A protein surface that mixes aromatic rings with acidic and basic side chains poses a double problem: a binder has to cover the rings while leaving the neighbouring charges either solvated or paired. The site considered here, on the WSC domain of mouse sialate:O-sulfotransferase 2, is such a surface, and the binder is a helical miniprotein of 66 residues.

The target sequence is: KAKYIGCYLDDTQSRALRGVSFFDYKKMTVFRCQDNCAERGYLYAGLEFGAECYCGHKIQAANVSESDCDMECKGERGSVCGGINRLSVYRLQ

The starting design is: QREERERELLARFRRFARENRSSYPGLSEDAFLRLIILLYLEENDPDDEEDIEILTHYVREERERQ

Co-folded model of the target and the binder:
Amino acid sequence: KAKYIGCYLDDTQSRALRGVSFFDYKKMTVFRCQDNCAERGYLYAGLEFGAECYCGHKIQAANVSESDCDMECKGERGSVCGGINRLSVYRLQ
Amino acid sequence: QREERERELLARFRRFARENRSSYPGLSEDAFLRLIILLYLEENDPDDEEDIEILTHYVREERERQ
């Protein structure tokens, strides 16, 4: 259903995904972010810092090394939720 | 009361942040705020989901002031 697109650069001054966002510093998971963004009609969902979810209609930043997306999701061990200033981006359908 | 509980929660969080700031001298304020809420929640494991939302909102507002 959702397809992993890659690890992307992100910056508070120039967001890669510029729709809505929500944060859950205790229980964030990839699925929760994807579900939330899909419910709002966005094409992309991105996870950052293990706990932050950004939604958007297009990716406005550069693809970077997958090793930069090295933080686990706070709500699910073993799942990757981006990194420091790095988004793990999924395309929603 | 709820308002007093909320004030006490924020005061504890701000104290925790202040006490830990010097341990992370190389982090920007934005990165520090993101790290410190994670550490606080791990150490204090609040028993009320509303408390987590209060702290999350506070951190988000503080980051916007950066």

All structures and binding effects described here are computed, and none is a laboratory measurement. Each variant is made from the running best, initially the starting design, and compared with it.

In the starting model, the binder's second helix lays Ile37, Leu38 and Leu41 against target Tyr25, while its Arg34 pairs with target Glu48 and Glu52. Binder Asp45, in the following loop, and Glu49, in the third helix, form salt bridges with target Lys26 and Lys27, respectively. The third helix extends the interface through Ile52, Thr56, Arg60 and Arg63.

The mutation I52D, in the third helix, is disfavored by the calculation. Binder Ile52 rests against target Lys26, and the aspartate keeps that contact while adding a salt bridge. Since the lysine already pairs with binder Asp45, another carboxylate may not repay the cost of desolvation and lost hydrocarbon. Elsewhere, binder Arg60 loses its hydrogen bonds to target Ser21.

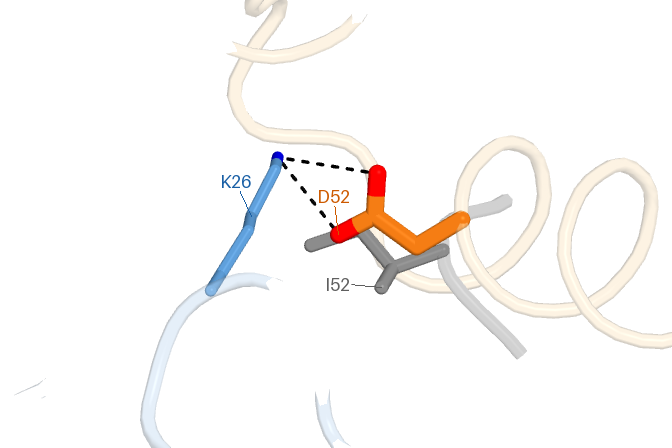
I52D beside target Lys26, with the old side chain in gray, the new one in orange and the target in blue. These views use one predicted model apiece and draw its polar contacts as dashes; a bond that most other predictions lack is treated as absent in the text.

R63L, near the end of the same helix, gives a predicted loss. Binder Arg63 forms a hydrogen bond with target Tyr25 and a salt bridge with target Glu52, despite lying near the positive charge of target Arg15. Leucine exchanges all of this for contact with target Phe23. The polar interactions appear to be worth more than the new packing and the relief of repulsion together.

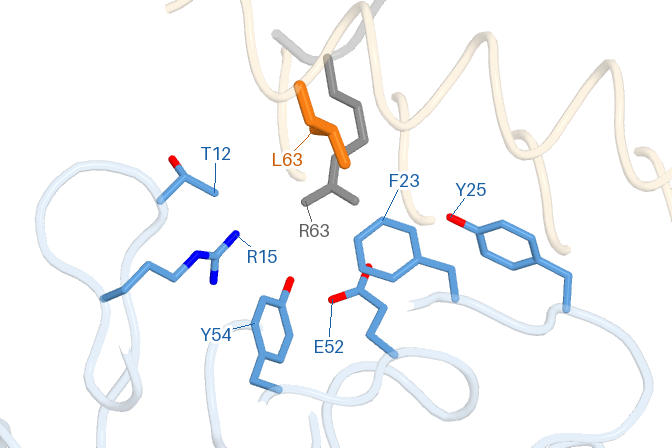
R63L among target Arg15, Phe23, Tyr25 and Glu52.

The combination P46I/T56S/R63L is expected to hurt. In the binder's loop, Ile46 gains a backbone hydrogen bond to target Lys26, but Asp45 loses its salt bridge to that lysine. Binder Ser56 keeps the threonine's contact with target Tyr25 and loses that with Phe23, while Leu63 trades the arginine's polar bonds for glancing contacts. The result agrees with R63L alone, although the other mutations may contribute.

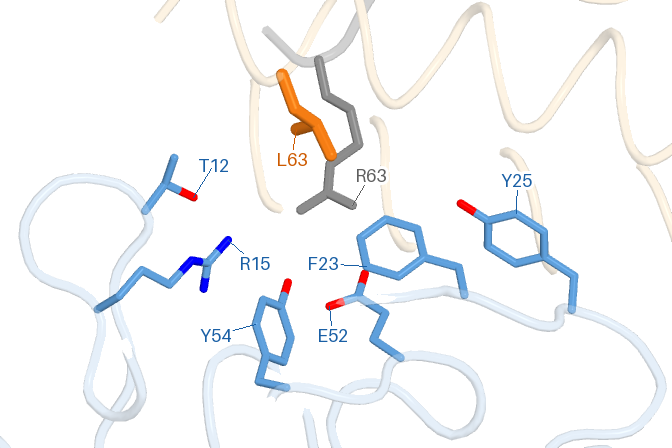
The R63L mutation of P46I/T56S/R63L, with target Thr12, Phe23, Tyr25 and Glu52.

L38Q, in the second helix, leaves the prediction essentially unchanged. Binder Leu38 lies against target Tyr25, Phe49 and Lys74. Glutamine still reaches the tyrosine and lysine, and replaces packing against Phe49 with a hydrogen bond to its backbone. The exchange seems roughly even, and the starting design remains the running best.

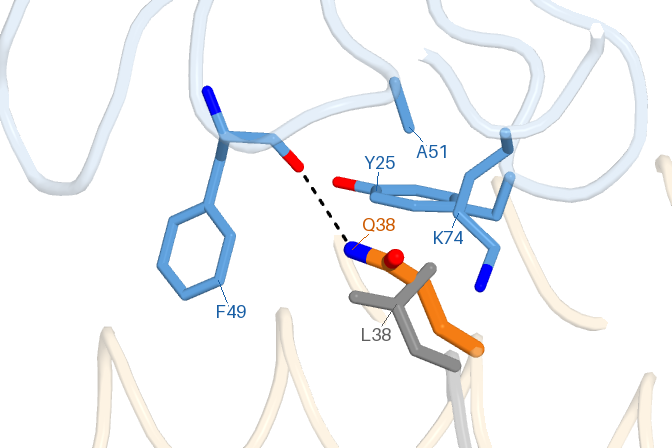
L38Q with target Tyr25, Phe49 and Lys74.

One helical turn further along, L41I brings a slight predicted gain. The leucine touches only target Tyr25, whereas isoleucine also meets target Lys26, and a salt bridge appears between binder Glu42 and target Lys74. Moving the branch point preserves size and hydrophobicity, so the benefit plausibly comes from a closer fit in shape. This variant becomes the running best.

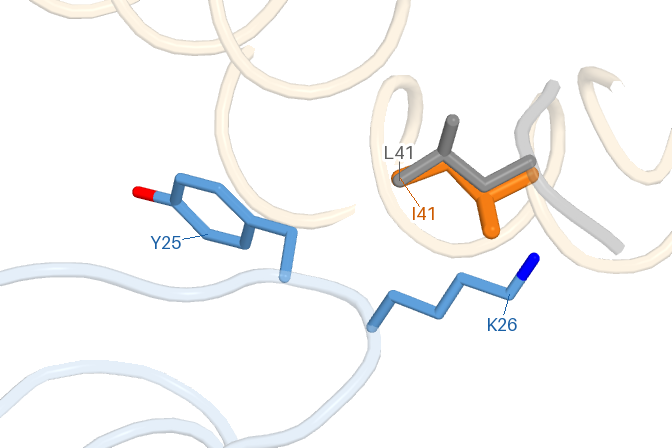
L41I next to target Tyr25 and Lys26.

R34S/E49W/R60F is strongly disfavored. Binder Ser34 still touches target Phe49, but offers only a hydrogen bond to target Glu52 where arginine engages Glu48, Glu52 and Asn85. Binder Trp49 gives up the salt bridge to target Lys27 and finds no stable partner. Binder Phe60 stays against target Phe23 without the hydrogen bond to Ser21. Removing so much polar complementarity probably explains the loss, though it cannot be assigned to any one mutation.

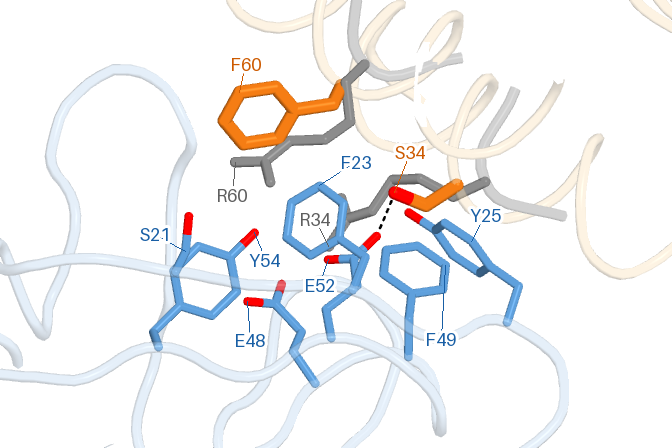
R34S and R60F with target Ser21, Phe23, Glu48, Phe49 and Glu52.

T56S alone is about neutral in the calculation and is not adopted. Both side chains contact target Tyr25, suggesting that the threonine's methyl group is dispensable. Elsewhere, binder Arg60 loses its contacts and Arg63 its salt bridge, perhaps offset by new contacts of binder Asp30 with target Thr12 and binder Ile52 with target Tyr25.

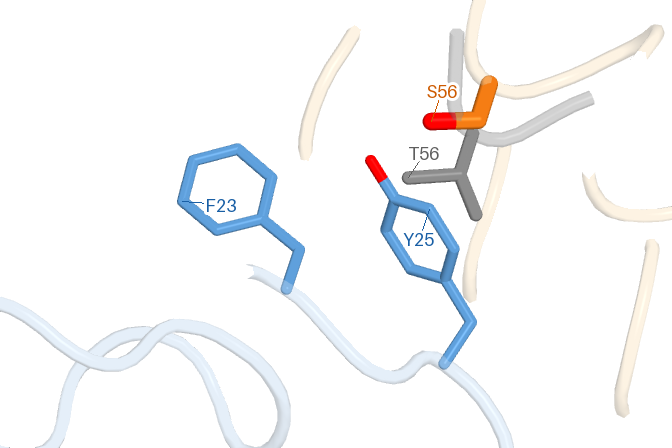
T56S beside target Phe23 and Tyr25.

With I37V, the calculation returns a loss. Valine still meets target Tyr25, but it is a carbon shorter than isoleucine and may cover the ring less well. Binder Glu49 and Arg60 also lose their target contacts, so this small change in the second helix may alter how the third is seated.

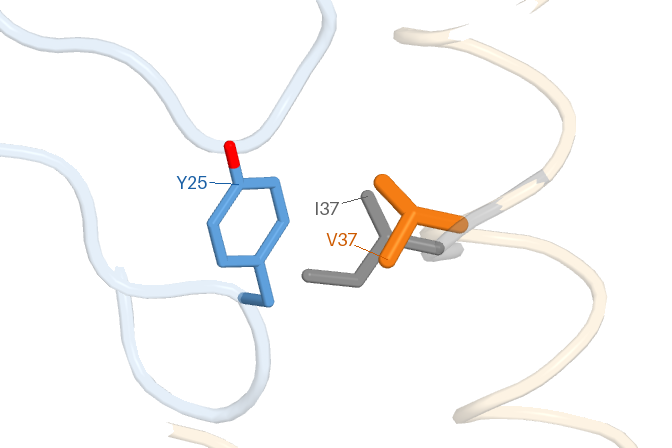
I37V against target Tyr25.

A31L, early in the second helix, is favored by the calculation. Binder Ala31 only grazes target Phe49, whereas leucine reaches both that ring and target Ile84. The larger side chain presumably buries a hydrophobic patch that alanine leaves open, outweighing the lost salt bridge between binder Glu42 and target Lys74. The running best now carries A31L and L41I.

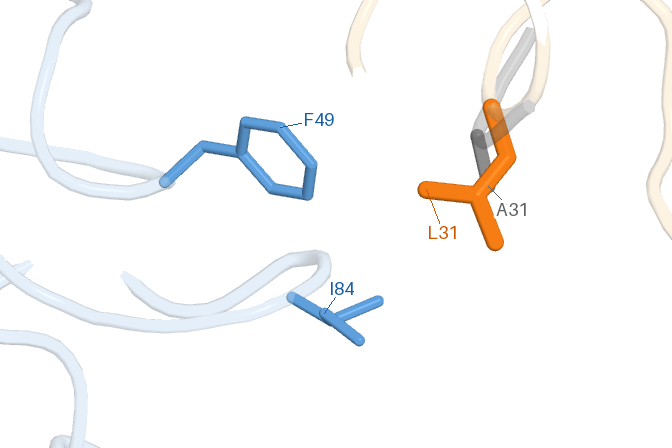
A31L with target Phe49 and Ile84.

P46I/T56N/R63M makes no appreciable predicted difference and is set aside. Binder residue 46 bonds to target Lys26 through its backbone as either proline or isoleucine. Where Thr56 leans on target Phe23 and Tyr25, asparagine forms hydrogen bonds to their backbones and rests against Phe23 and Asp24. Binder Met63 abandons the arginine's polar partners for target Phe23. Gains at one position may balance losses at another.

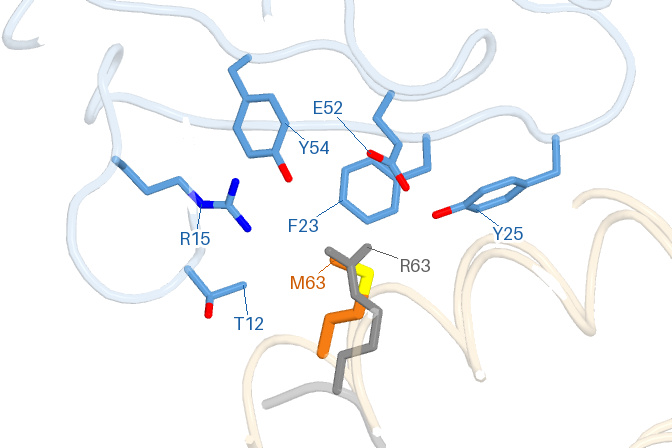
The R63M mutation of P46I/T56N/R63M, with target Arg15, Phe23, Tyr25 and Glu52.

F16Y/H57E/R63L produces a large predicted loss. Binder positions 16 and 57, in the first and third helices, have no persistent target contact before or after mutation. Leu63 again forfeits the bonds to target Tyr25 and Glu52, and binder Leu31 slips off target Phe49. The contacts do not clearly explain why the loss exceeds that of R63L alone; effects within the binder's fold are possible.

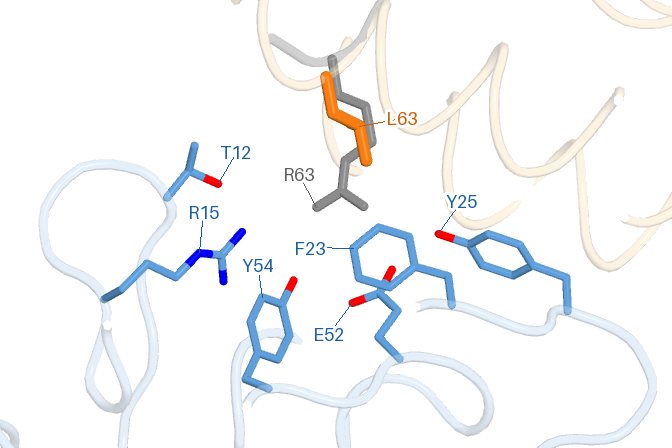
The R63L mutation of F16Y/H57E/R63L, with target Phe23, Tyr25 and Glu52.

The variant I37V/T56S/R63L is disfavored. Binder Val37 remains on target Tyr25 and Ser56 gains a hydrogen bond to that residue's backbone, but Leu63 replaces the arginine's polar bonds with packing against target Phe23. Binder Leu31 and Leu38 both lose contact with target Phe49. Since I37V and R63L are each disfavored singly, both are plausible contributors.

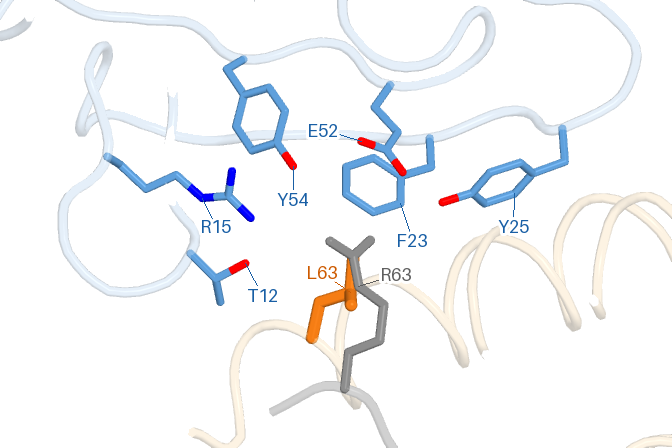
The R63L mutation of I37V/T56S/R63L, with target Phe23, Tyr25 and Glu52.

L9I/R63L/E64A is expected to hurt considerably. Neither binder position 9, in the first helix, nor position 64, in the third, holds a steady target contact in either form. Leu63 merely brushes target Phe23, without the arginine's bonds, and binder Leu31, Ile41 and Thr56 each lose some packing. The changes spread across the interface, but the share of each mutation is unresolved.

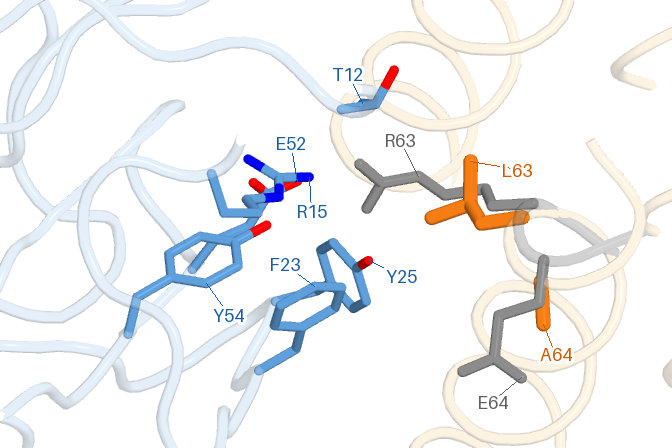
R63L and E64A, shown with target Arg15, Phe23, Tyr25 and Glu52.

S22G/T56S/R60K is slightly favored. Binder position 22, in the first helix, makes no lasting target contact as serine or glycine. Ser56 retains contact with target Phe23 and Tyr25 and adds a hydrogen bond to the tyrosine's backbone. Binder Lys60 keeps the arginine's bond to the backbone of target Ser21 and its contact with Phe23, while packing replaces the bond to the serine's side chain. Binder Val59 now reaches target Tyr25, although Leu31 leaves target Ile84. No single mutation can be credited, and all three enter the running best.

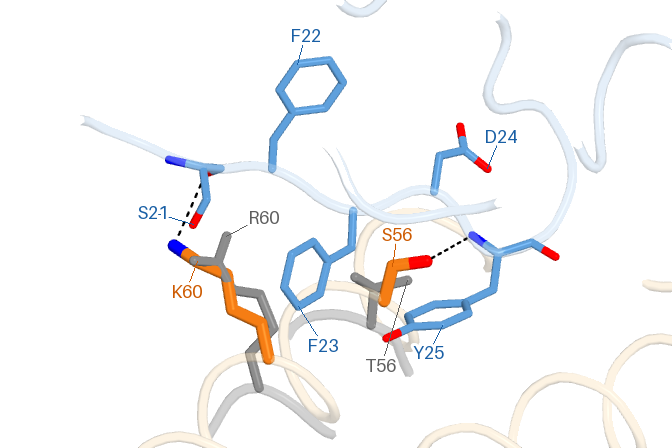
R60K and T56S along target Ser21, Phe23 and Tyr25.

L38S has essentially no predicted effect and is not kept. Serine is too short to preserve the leucine's packing and only skims target Tyr25, Phe49 and Lys74. Binder Leu31 regains target Ile84, which may compensate, or position 38 may simply contribute less than its contacts suggest.

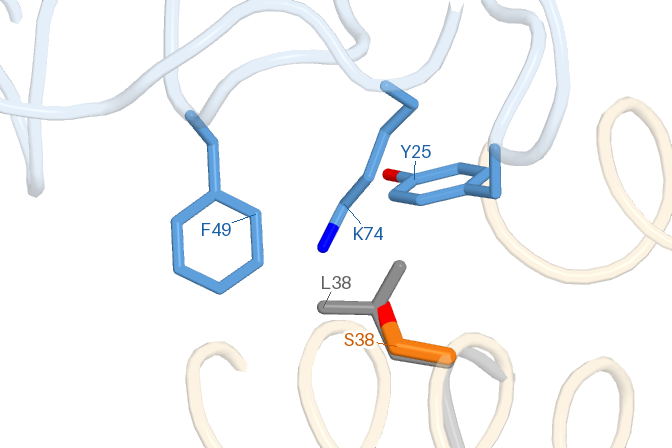
L38S facing target Tyr25, Phe49 and Lys74.

The calculation is similarly indifferent to L38T, leaving the running best unchanged. Threonine makes only marginal contact with the leucine's partners, and binder Leu31 again recovers target Ile84. Together with glutamine and serine, this suggests that position 38 does not require a large hydrophobic side chain.

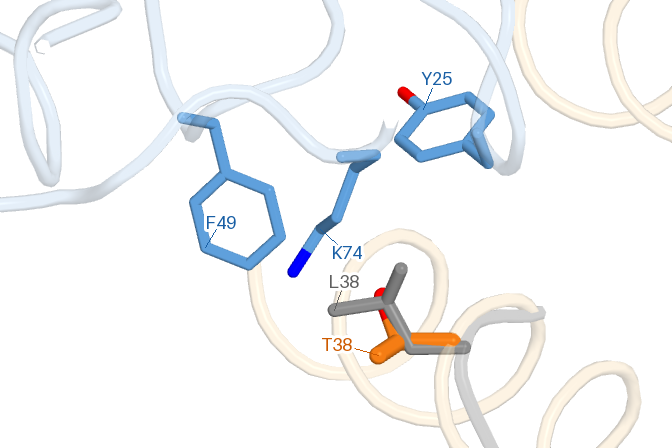
L38T facing target Tyr25, Phe49 and Lys74.

S28P, in the loop before the second helix, is predicted to be neutral and is not carried forward. Neither serine nor proline engages the target consistently, and the loop appears to tolerate the stiffer residue. The salt bridge between binder Glu49 and target Lys27 disappears without an evident penalty.

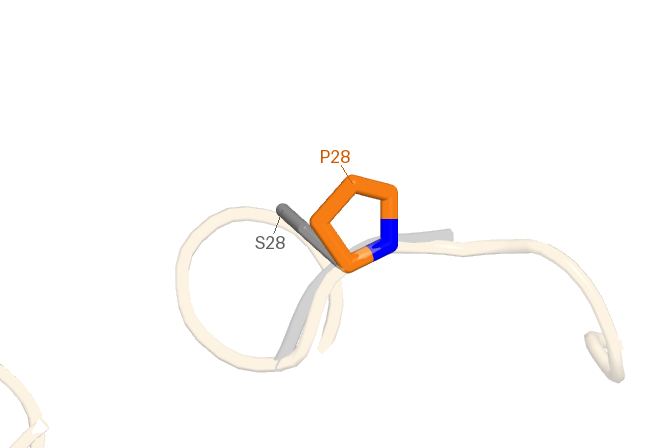
S28P in the binder's loop, with no target residue near enough to be drawn.

The best design overall carries S22G/A31L/L41I/T56S/R60K. The calculation favors it by a large margin over the starting design, and its interface is predicted with confidence.

Its sequence is: QREERERELLARFRRFARENRGSYPGLSEDLFLRLIILLYIEENDPDDEEDIEILSHYVKEERERQ

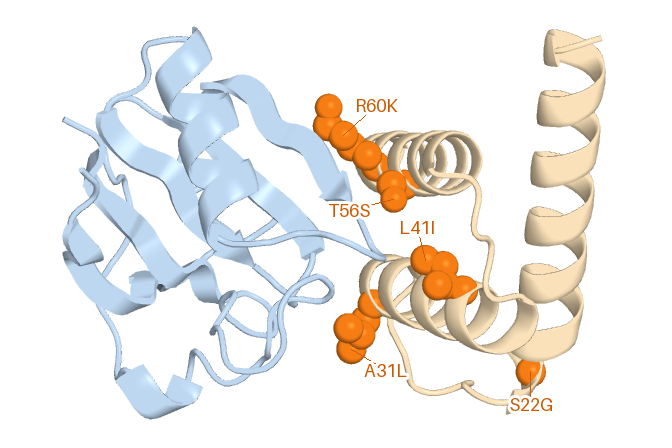
The final complex, with the target in pale blue, the binder in pale orange and the side chains that differ from the start as orange spheres.

Against this target, the predictions favor a binder that covers the aromatic residues with aliphatic side chains of suitable length and shape. Leucine is preferred to alanine at binder position 31, against target Phe49. Around target Tyr25, isoleucine is preferred to valine at position 37 and, slightly, to leucine at position 41. Position 38 accepts polar and smaller residues, and position 56 accommodates either threonine or serine, the latter sometimes bonding to the target backbone.

Around this packing, the favored designs keep long basic side chains: binder Arg63 toward target Tyr25 and Glu52, binder Arg34 toward target Glu48 and Glu52, and lysine or arginine at position 60 toward target Ser21 and Phe23. The evidence is most direct for Arg63, since positions 34 and 60 change only in combinations. Binder Asp45, Asp47 and Glu49 complement target Lys26 and Lys27, although the Glu49 bridge appears expendable. The predictions argue against leucine at position 63, shortening Ile37, removing several charged contacts at once, and replacing the hydrophobic Ile52 with aspartate, even though that adds a salt bridge.